User: The target is a stress-response A/B barrel domain-containing protein from Alcaligenaceae: MFRHIVMLSFHHPLPPGDHDEIVRMCQTIQNELAGVLELRFVTNSSDRAHSYTHAFVADFVDAAAHDEYQQAPAHLPLKQKISTLARQLIVLDYEA

The starting design is an 88-residue minibinder: QEEEEEEEEEERLLQMLAREAQRRLRRSEERYRRAEASEEASAAQVAALKEQYEFAKELSEMIERYQRRFGVYHSSSDLKKFKIMLYL

Modelled complex:
Amino acid sequence: MFRHIVMLSFHHPLPPGDHDEIVRMCQTIQNELAGVLELRFVTNSSDRAHSYTHAFVADFVDAAAHDEYQQAPAHLPLKQKISTLARQLIVLDYEA
Amino acid sequence: QEEEEEEEEEERLLQMLAREAQRRLRRSEERYRRAEASEEASAAQVAALKEQYEFAKELSEMIERYQRRFGVYHSSSDLKKFKIMLYL
């Protein structure tokens, strides 16, 4: 199993409508891509989060499935939406 | 000296992003062209792969334009946007 975690900082506080749309996009991606075991969008509850208020937490069958996800057409709407909202990201990838 | 080190680090990051964008452009073009030529691919599959190819092409072109202006005027927000588009 390959795990992909993306810590996100946003330009502005994320409106509830955008939050809900991101969650729906995650569900769509998980449903369309068999190699995506789980894709979640979560709020960072840590008091040590600094500006990283949210994260994507994704589990893939293997590294090849993650590579397919990175170039999948189903991923494009999420990339486009996040690119307009997010200020920056930090990525943690590892095999579990 | 600190400004030189920061600029060198940003230049290295920009080169890494440009290389990754080019790899994705080549792969997305191959996938799109293969699907376009295939009797088994649906019109929807071809259109989706075309959209991915066009995204990869535009991203590669944006990075190339930014590279040509690096050192004259650049925005760290552009580098962060490229990272999001490539690494999300």

Where do they meet?

Reply: Mainly along the target's helical stretch from Asp67 to Ser83, and at neighbouring strand residues including His4, Phe56 and Leu89. All structures and binding effects here are predicted by computation, not measured in a laboratory.

User: Each round edits the binder and is compared with the best design so far, the parent. What happens with p.Arg24Gln, p.Leu86Arg and p.Leu88Ala?

Reply: Arg24, in helix 1, touches target Gln71 and sits near the like charge of target Lys79. Leu86, in helix 3, grazes target Gln70 and Lys79. Terminal Leu88 nestles against target Phe56, Leu78, Lys79 and Ile82, its backbone hydrogen-bonded to target His4. The variant ranks far lower, with no reliable binding arrangement. Shrinking Leu88 plausibly empties a hydrophobic pocket, though the other edits may contribute.

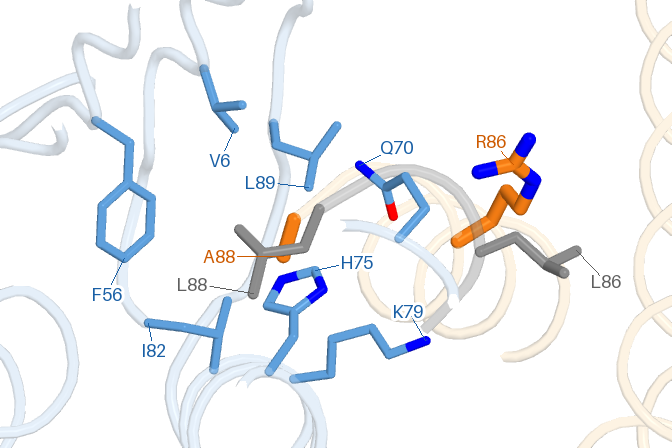
Edits p.Leu88Ala and p.Leu86Arg (old side chains gray, new orange) near target Phe56, Lys79 and Ile82 (blue). In every panel, a dashed line is a polar contact in that particular model; a bond that most other predictions lack is treated as absent in the text.

User: What about p.Lys81Arg, p.Met85Leu and p.Tyr87Phe in helix 3?

Reply: Lys81 brushes target Ser83. Met85 rests against that serine and makes a backbone hydrogen bond to target Lys79, while Tyr87 skims target His4, Val6, Gln70 and Val91. The modelled interface improves, making this the parent. Arg81 and Leu85 preserve the old contacts, and Phe87 gains a backbone hydrogen bond to target Gln70. These conservative swaps may refine the fit, but none can be credited alone.

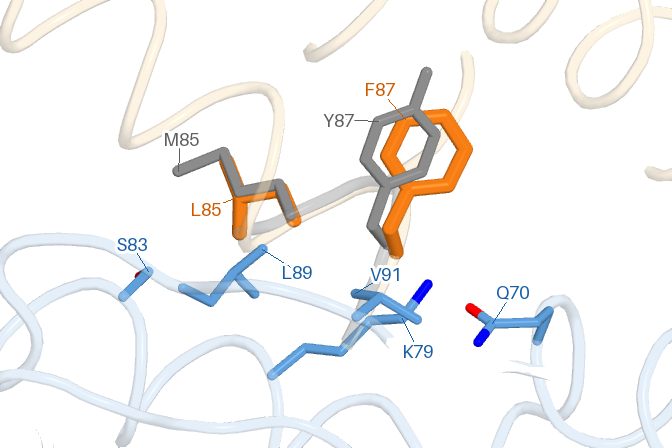
Edits p.Tyr87Phe and p.Met85Leu with target Gln70, Lys79 and Ser83.

User: And p.Arg27Ala, p.Leu85Phe and p.Leu86Ala?

Reply: Arg27, in helix 1, forms salt bridges with target Asp67 and Glu68. Leu85 meets target Lys79 and Ser83, and Leu86 is peripheral. The calculation strongly disfavors the set and finds no convincing complex. Lost charge pairing or crowding by Phe85 could be responsible.

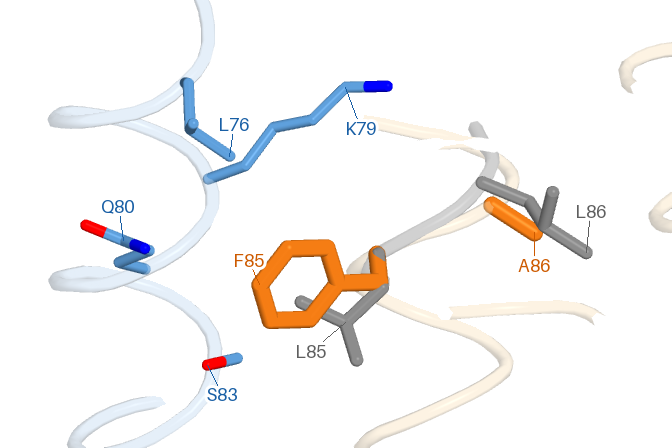
Edits p.Leu85Phe and p.Leu86Ala near target Lys79 and Ser83.

User: What does p.Arg81Thr do alone?

Reply: Arg81 only brushes target Ser83, yet the variant ranks lower. Thr81 makes no lasting contact, and binder Leu88 loses a backbone hydrogen bond to target Gln70. Threonine's branched side chain suits helices poorly and may unsettle this one.

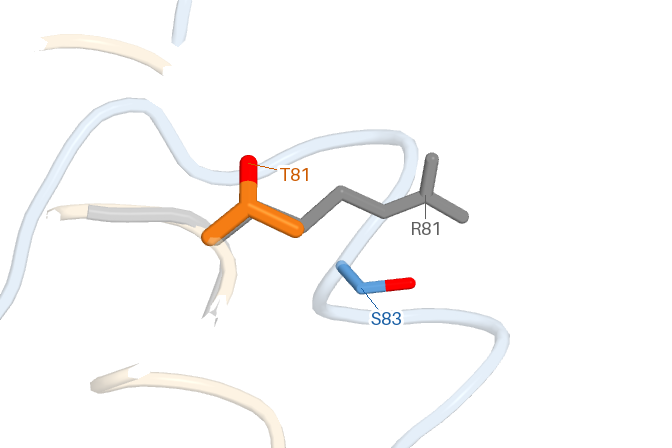
Edit p.Arg81Thr beside target Ser83.

User: How about p.Gln52Phe, p.Leu86Phe and p.Leu88Ile?

Reply: Gln52, in helix 2, lies against target Gln71, Pro73 and Leu76. Leu86 remains peripheral, and Leu88 fills its pocket. The ranking is essentially unchanged, so the parent stays. Phe52 additionally reaches target Ala72, and Phe86 still makes only glancing contact. Ile88 keeps target Lys79 and Ile82 but loses Phe56 and Leu78. Gains and losses may cancel.

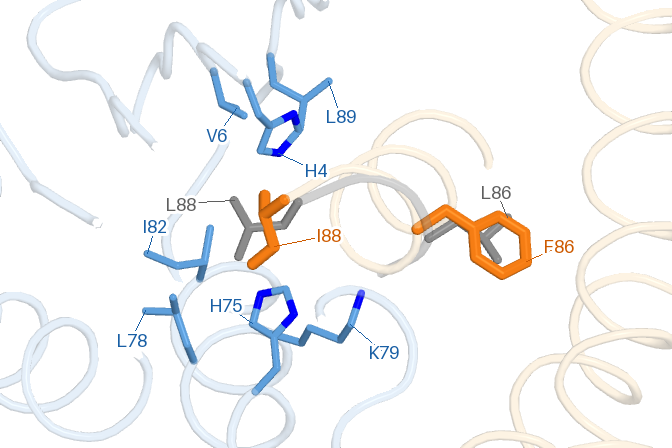
Edits p.Leu88Ile and p.Leu86Phe near target His4, Leu78, Lys79 and Ile82.

User: And p.Gln52Asn by itself?

Reply: It shortens the side chain touching target Gln71, Pro73 and Leu76. The calculation favors this edit, and it is carried forward. Asn52 keeps the Pro73 contact and hydrogen-bonds to the backbone of target Gln71. The shorter amide seems well placed for that bond, apparently outweighing backbone bonds lost at binder Leu85 and Phe87.

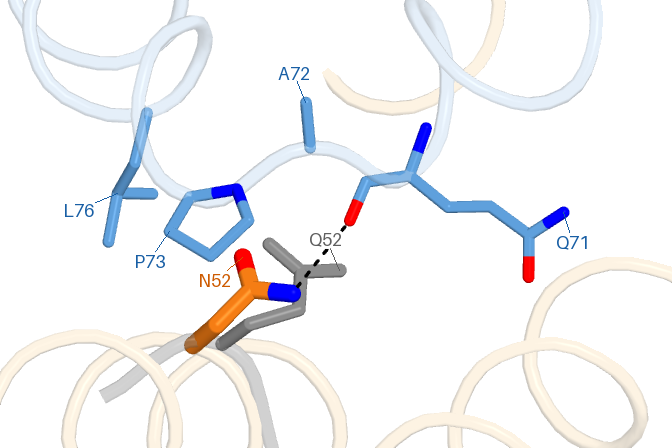
Edit p.Gln52Asn with target Gln71, Pro73 and Leu76.

User: What follows from p.Glu11Ala, p.Leu17Ser and p.Ala56Met?

Reply: Glu11 and Leu17 in helix 1 and Ala56 in helix 2 have no persistent target contact. The modelled interface deteriorates sharply. The replacements make none either, so contacts don't explain it. Packing within the binder may suffer.

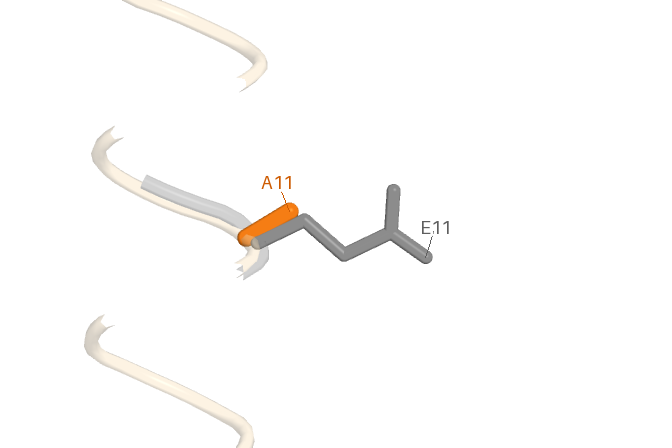
Edit p.Glu11Ala, with no target residue close enough to show.

User: What about p.Lys83Ala?

Reply: In this parent, Lys83 of helix 3 just grazes target Leu89. The ranking holds level, and the edit isn't kept. Alanine grazes the same residue, suggesting that the long, charged chain adds little.

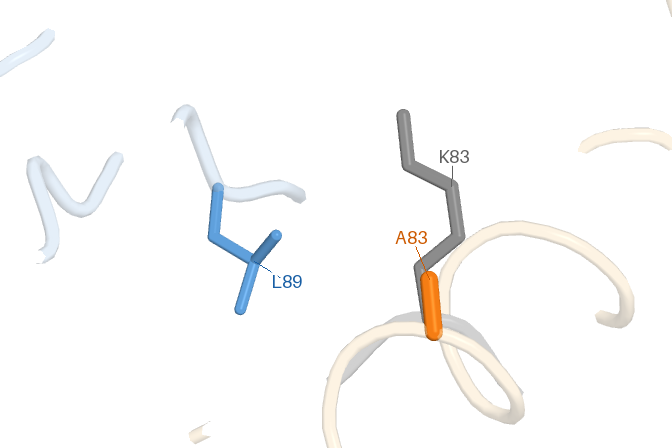
Edit p.Lys83Ala beside target Leu89.

User: And p.Glu51Asn?

Reply: Glu51, in helix 2, leans on target Leu76. The variant ranks about the same, leaving the parent in place. Asn51 makes lighter contact, so this packing is probably secondary.

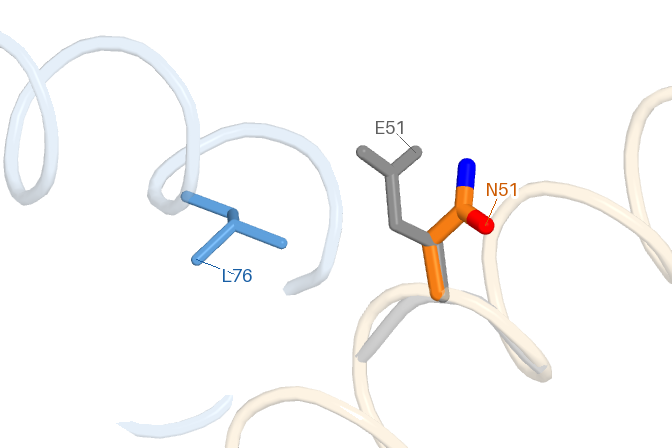
Edit p.Glu51Asn beside target Leu76.

User: How do p.Arg24Leu and p.Lys80Asn fare?

Reply: Arg24 touches target Gln71 near positive Lys79. Lys80, in helix 3, hydrogen-bonds to target Gln88 near positive Arg87. The pair ranks higher and joins the parent. Leu24 still touches target Gln71, while Asn80 rests against target Gln88 and hydrogen-bonds to the backbone of Arg87. Both plausibly relieve charge repulsion, though their shares can't be separated.

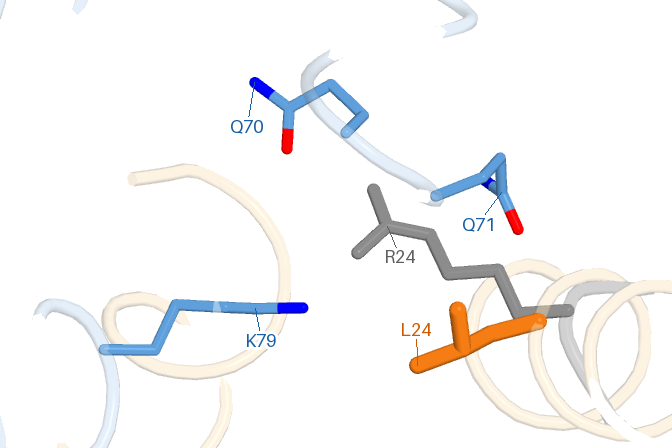
Edit p.Arg24Leu with target Gln70, Gln71 and Lys79.

User: What about p.Gly71Pro, p.Ser76Thr and p.Ser77Asp?

Reply: Binder Gly71 is in a loop, the serines are early in helix 3, and none engages the target consistently. The modelled interface improves, and all three are retained. The new residues also stay clear, so contacts offer no explanation. Proline might stiffen the loop, and aspartate might stabilize the start of the helix.

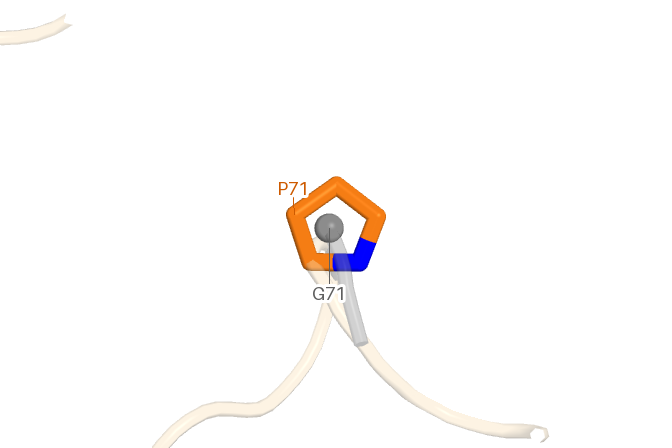
Edit p.Gly71Pro, with no target residue within drawing range.

User: And p.Phe55Met, p.Leu86Val and p.Leu88Arg?

Reply: Phe55, in helix 2, lies against target Leu76 and Lys79. Leu86 skims target Gln70, and Leu88 occupies its pocket. This combination ranks much lower. Met55 keeps only target Leu76, and Val86 loses contact. Arg88 hydrogen-bonds to target Ser83 but abandons His4, Phe56, Leu78 and Ile82. A charge likely suits that greasy pocket badly, although this round doesn't isolate it.

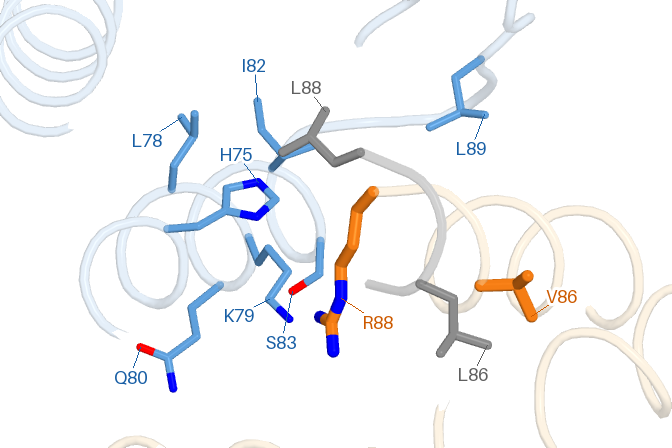
Edits p.Leu88Arg and p.Leu86Val near target Leu78, Lys79, Ile82 and Ser83.

User: What comes of p.Ser60Arg and p.Phe70Pro?

Reply: Ser60 in helix 2 and Phe70 in a loop lie outside the interface. The calculation shows no real preference, so the parent stands. Neither replacement engages the target, which may explain the indifference.

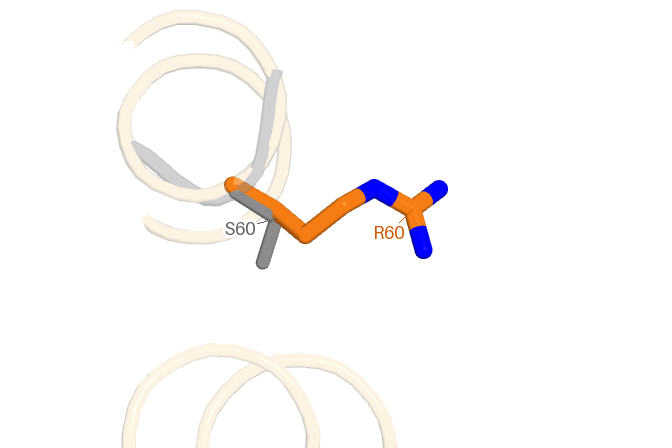
Edit p.Ser60Arg, with no target residue near enough to draw.

User: And p.Arg68Ala?

Reply: Binder Arg68, in helix 2, has no regular target partner. The ranking hardly moves, and the edit is dropped. Alanine has none either, so this side chain appears dispensable.

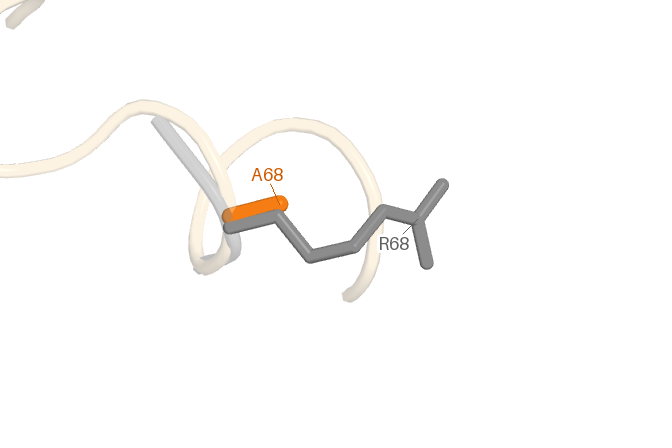
Edit p.Arg68Ala, with no target residue in range.

User: How about p.Leu49Phe and p.Phe55Tyr in helix 2?

Reply: Leu49 touches target Pro73, and Phe55 spans target Leu76 and Lys79. The pair is disfavored by the calculation. Phe49 keeps its contact, but Tyr55 loses target Lys79, as Met55 did. Plain phenylalanine may fit that surface better, though extra bulk at 49 could also matter.

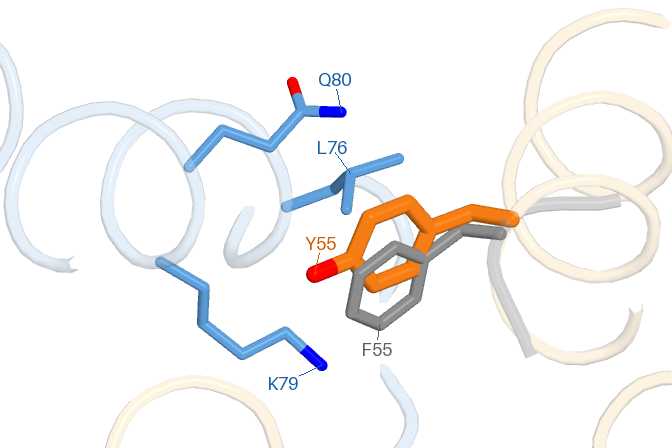
Edit p.Phe55Tyr with target Leu76, Lys79 and Gln80.

User: What happens with p.Glu51Ile, p.Arg81Ser and p.Leu88Trp?

Reply: Glu51 meets target Leu76, Arg81 brushes target Ser83, and Leu88 sits in its pocket. The design ranks far lower, without a dependable docked structure. Tryptophan may be too large for the pocket, and replacing Arg81 has already proved costly on its own.

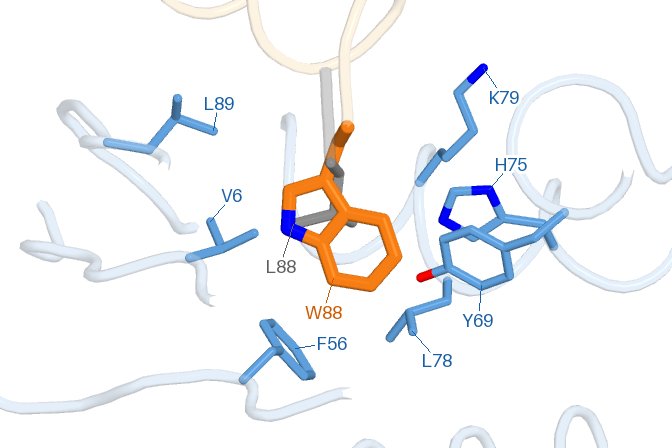
Edit p.Leu88Trp among target Val6, Phe56, Leu78 and Lys79.

User: And p.Lys83Tyr, p.Ile84Asp and p.Phe87His in helix 3?

Reply: Ile84 is tucked against target Ile82, Ser83, Ala86 and Leu89, whereas Lys83 and Phe87 make only light contact. The modelled interface deteriorates markedly. Asp84 retains only target Leu89, Tyr83 grazes target Val91, and His87 stays marginal. Putting a charge on this largely nonpolar patch is the likeliest cause, though not an isolated one.

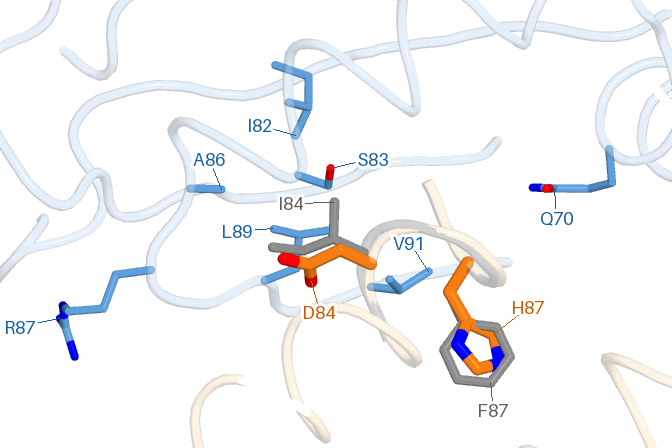
Edits p.Ile84Asp and p.Phe87His near target Ile82, Ser83, Ala86 and Leu89.

User: What does p.Lys83Ala do in the current parent?

Reply: Lys83 still skims target Leu89. Again the ranking is about level, and the parent stays. Alanine keeps that faint contact, consistent with a minor role for lysine.

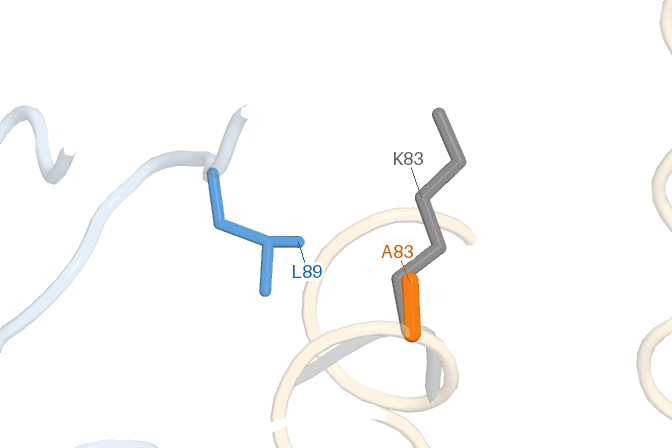
Edit p.Lys83Ala next to target Leu89.

User: Which design is best overall?

Reply: The one carrying p.Arg24Leu, p.Gln52Asn, p.Gly71Pro, p.Ser76Thr, p.Ser77Asp, p.Lys80Asn, p.Lys81Arg, p.Met85Leu and p.Tyr87Phe. It ranks far higher than the start, with a confidently predicted interface: QEEEEEEEEEERLLQMLAREAQRLLRRSEERYRRAEASEEASAAQVAALKENYEFAKELSEMIERYQRRFPVYHSTDDLNRFKILLFL

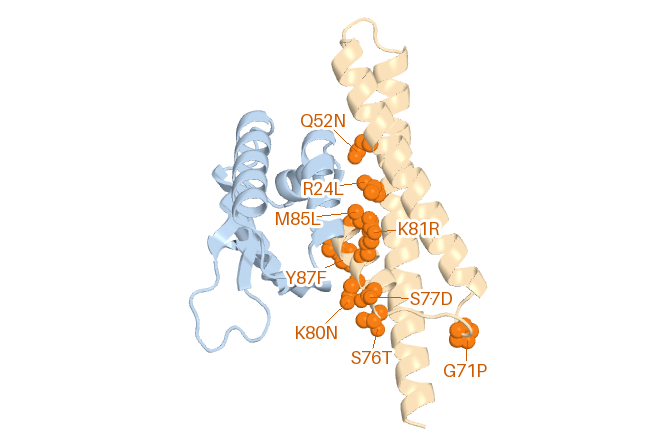
The final complex, with the target pale blue, the binder pale orange and side chains changed from the start as orange spheres.

User: So what does this target want from a binder?

Reply: The predictions favor medium-sized aliphatic anchors: binder Leu88 against target Phe56, Leu78 and Ile82, and binder Ile84 against target Ile82, Ala86 and Leu89. Binder Leu85 and Phe55 add nonpolar contact around target Lys79.

On the polar side, the favored design pairs binder Arg23, Arg27 and Arg31 with target Asp67 and Glu68. It uses neutral residues at binder 24 and 80, near target Lys79 and Arg87, and its short amides, Asn52 and Asn80, bond to the target backbone.

The calculations argue against threonine at binder 81 and, less directly because edits came together, against charges at 84 or 88, a tiny or bulky residue at 88, and replacing Arg27 or Phe55. Positions away from the target deserve care too, since editing them can move the prediction either way.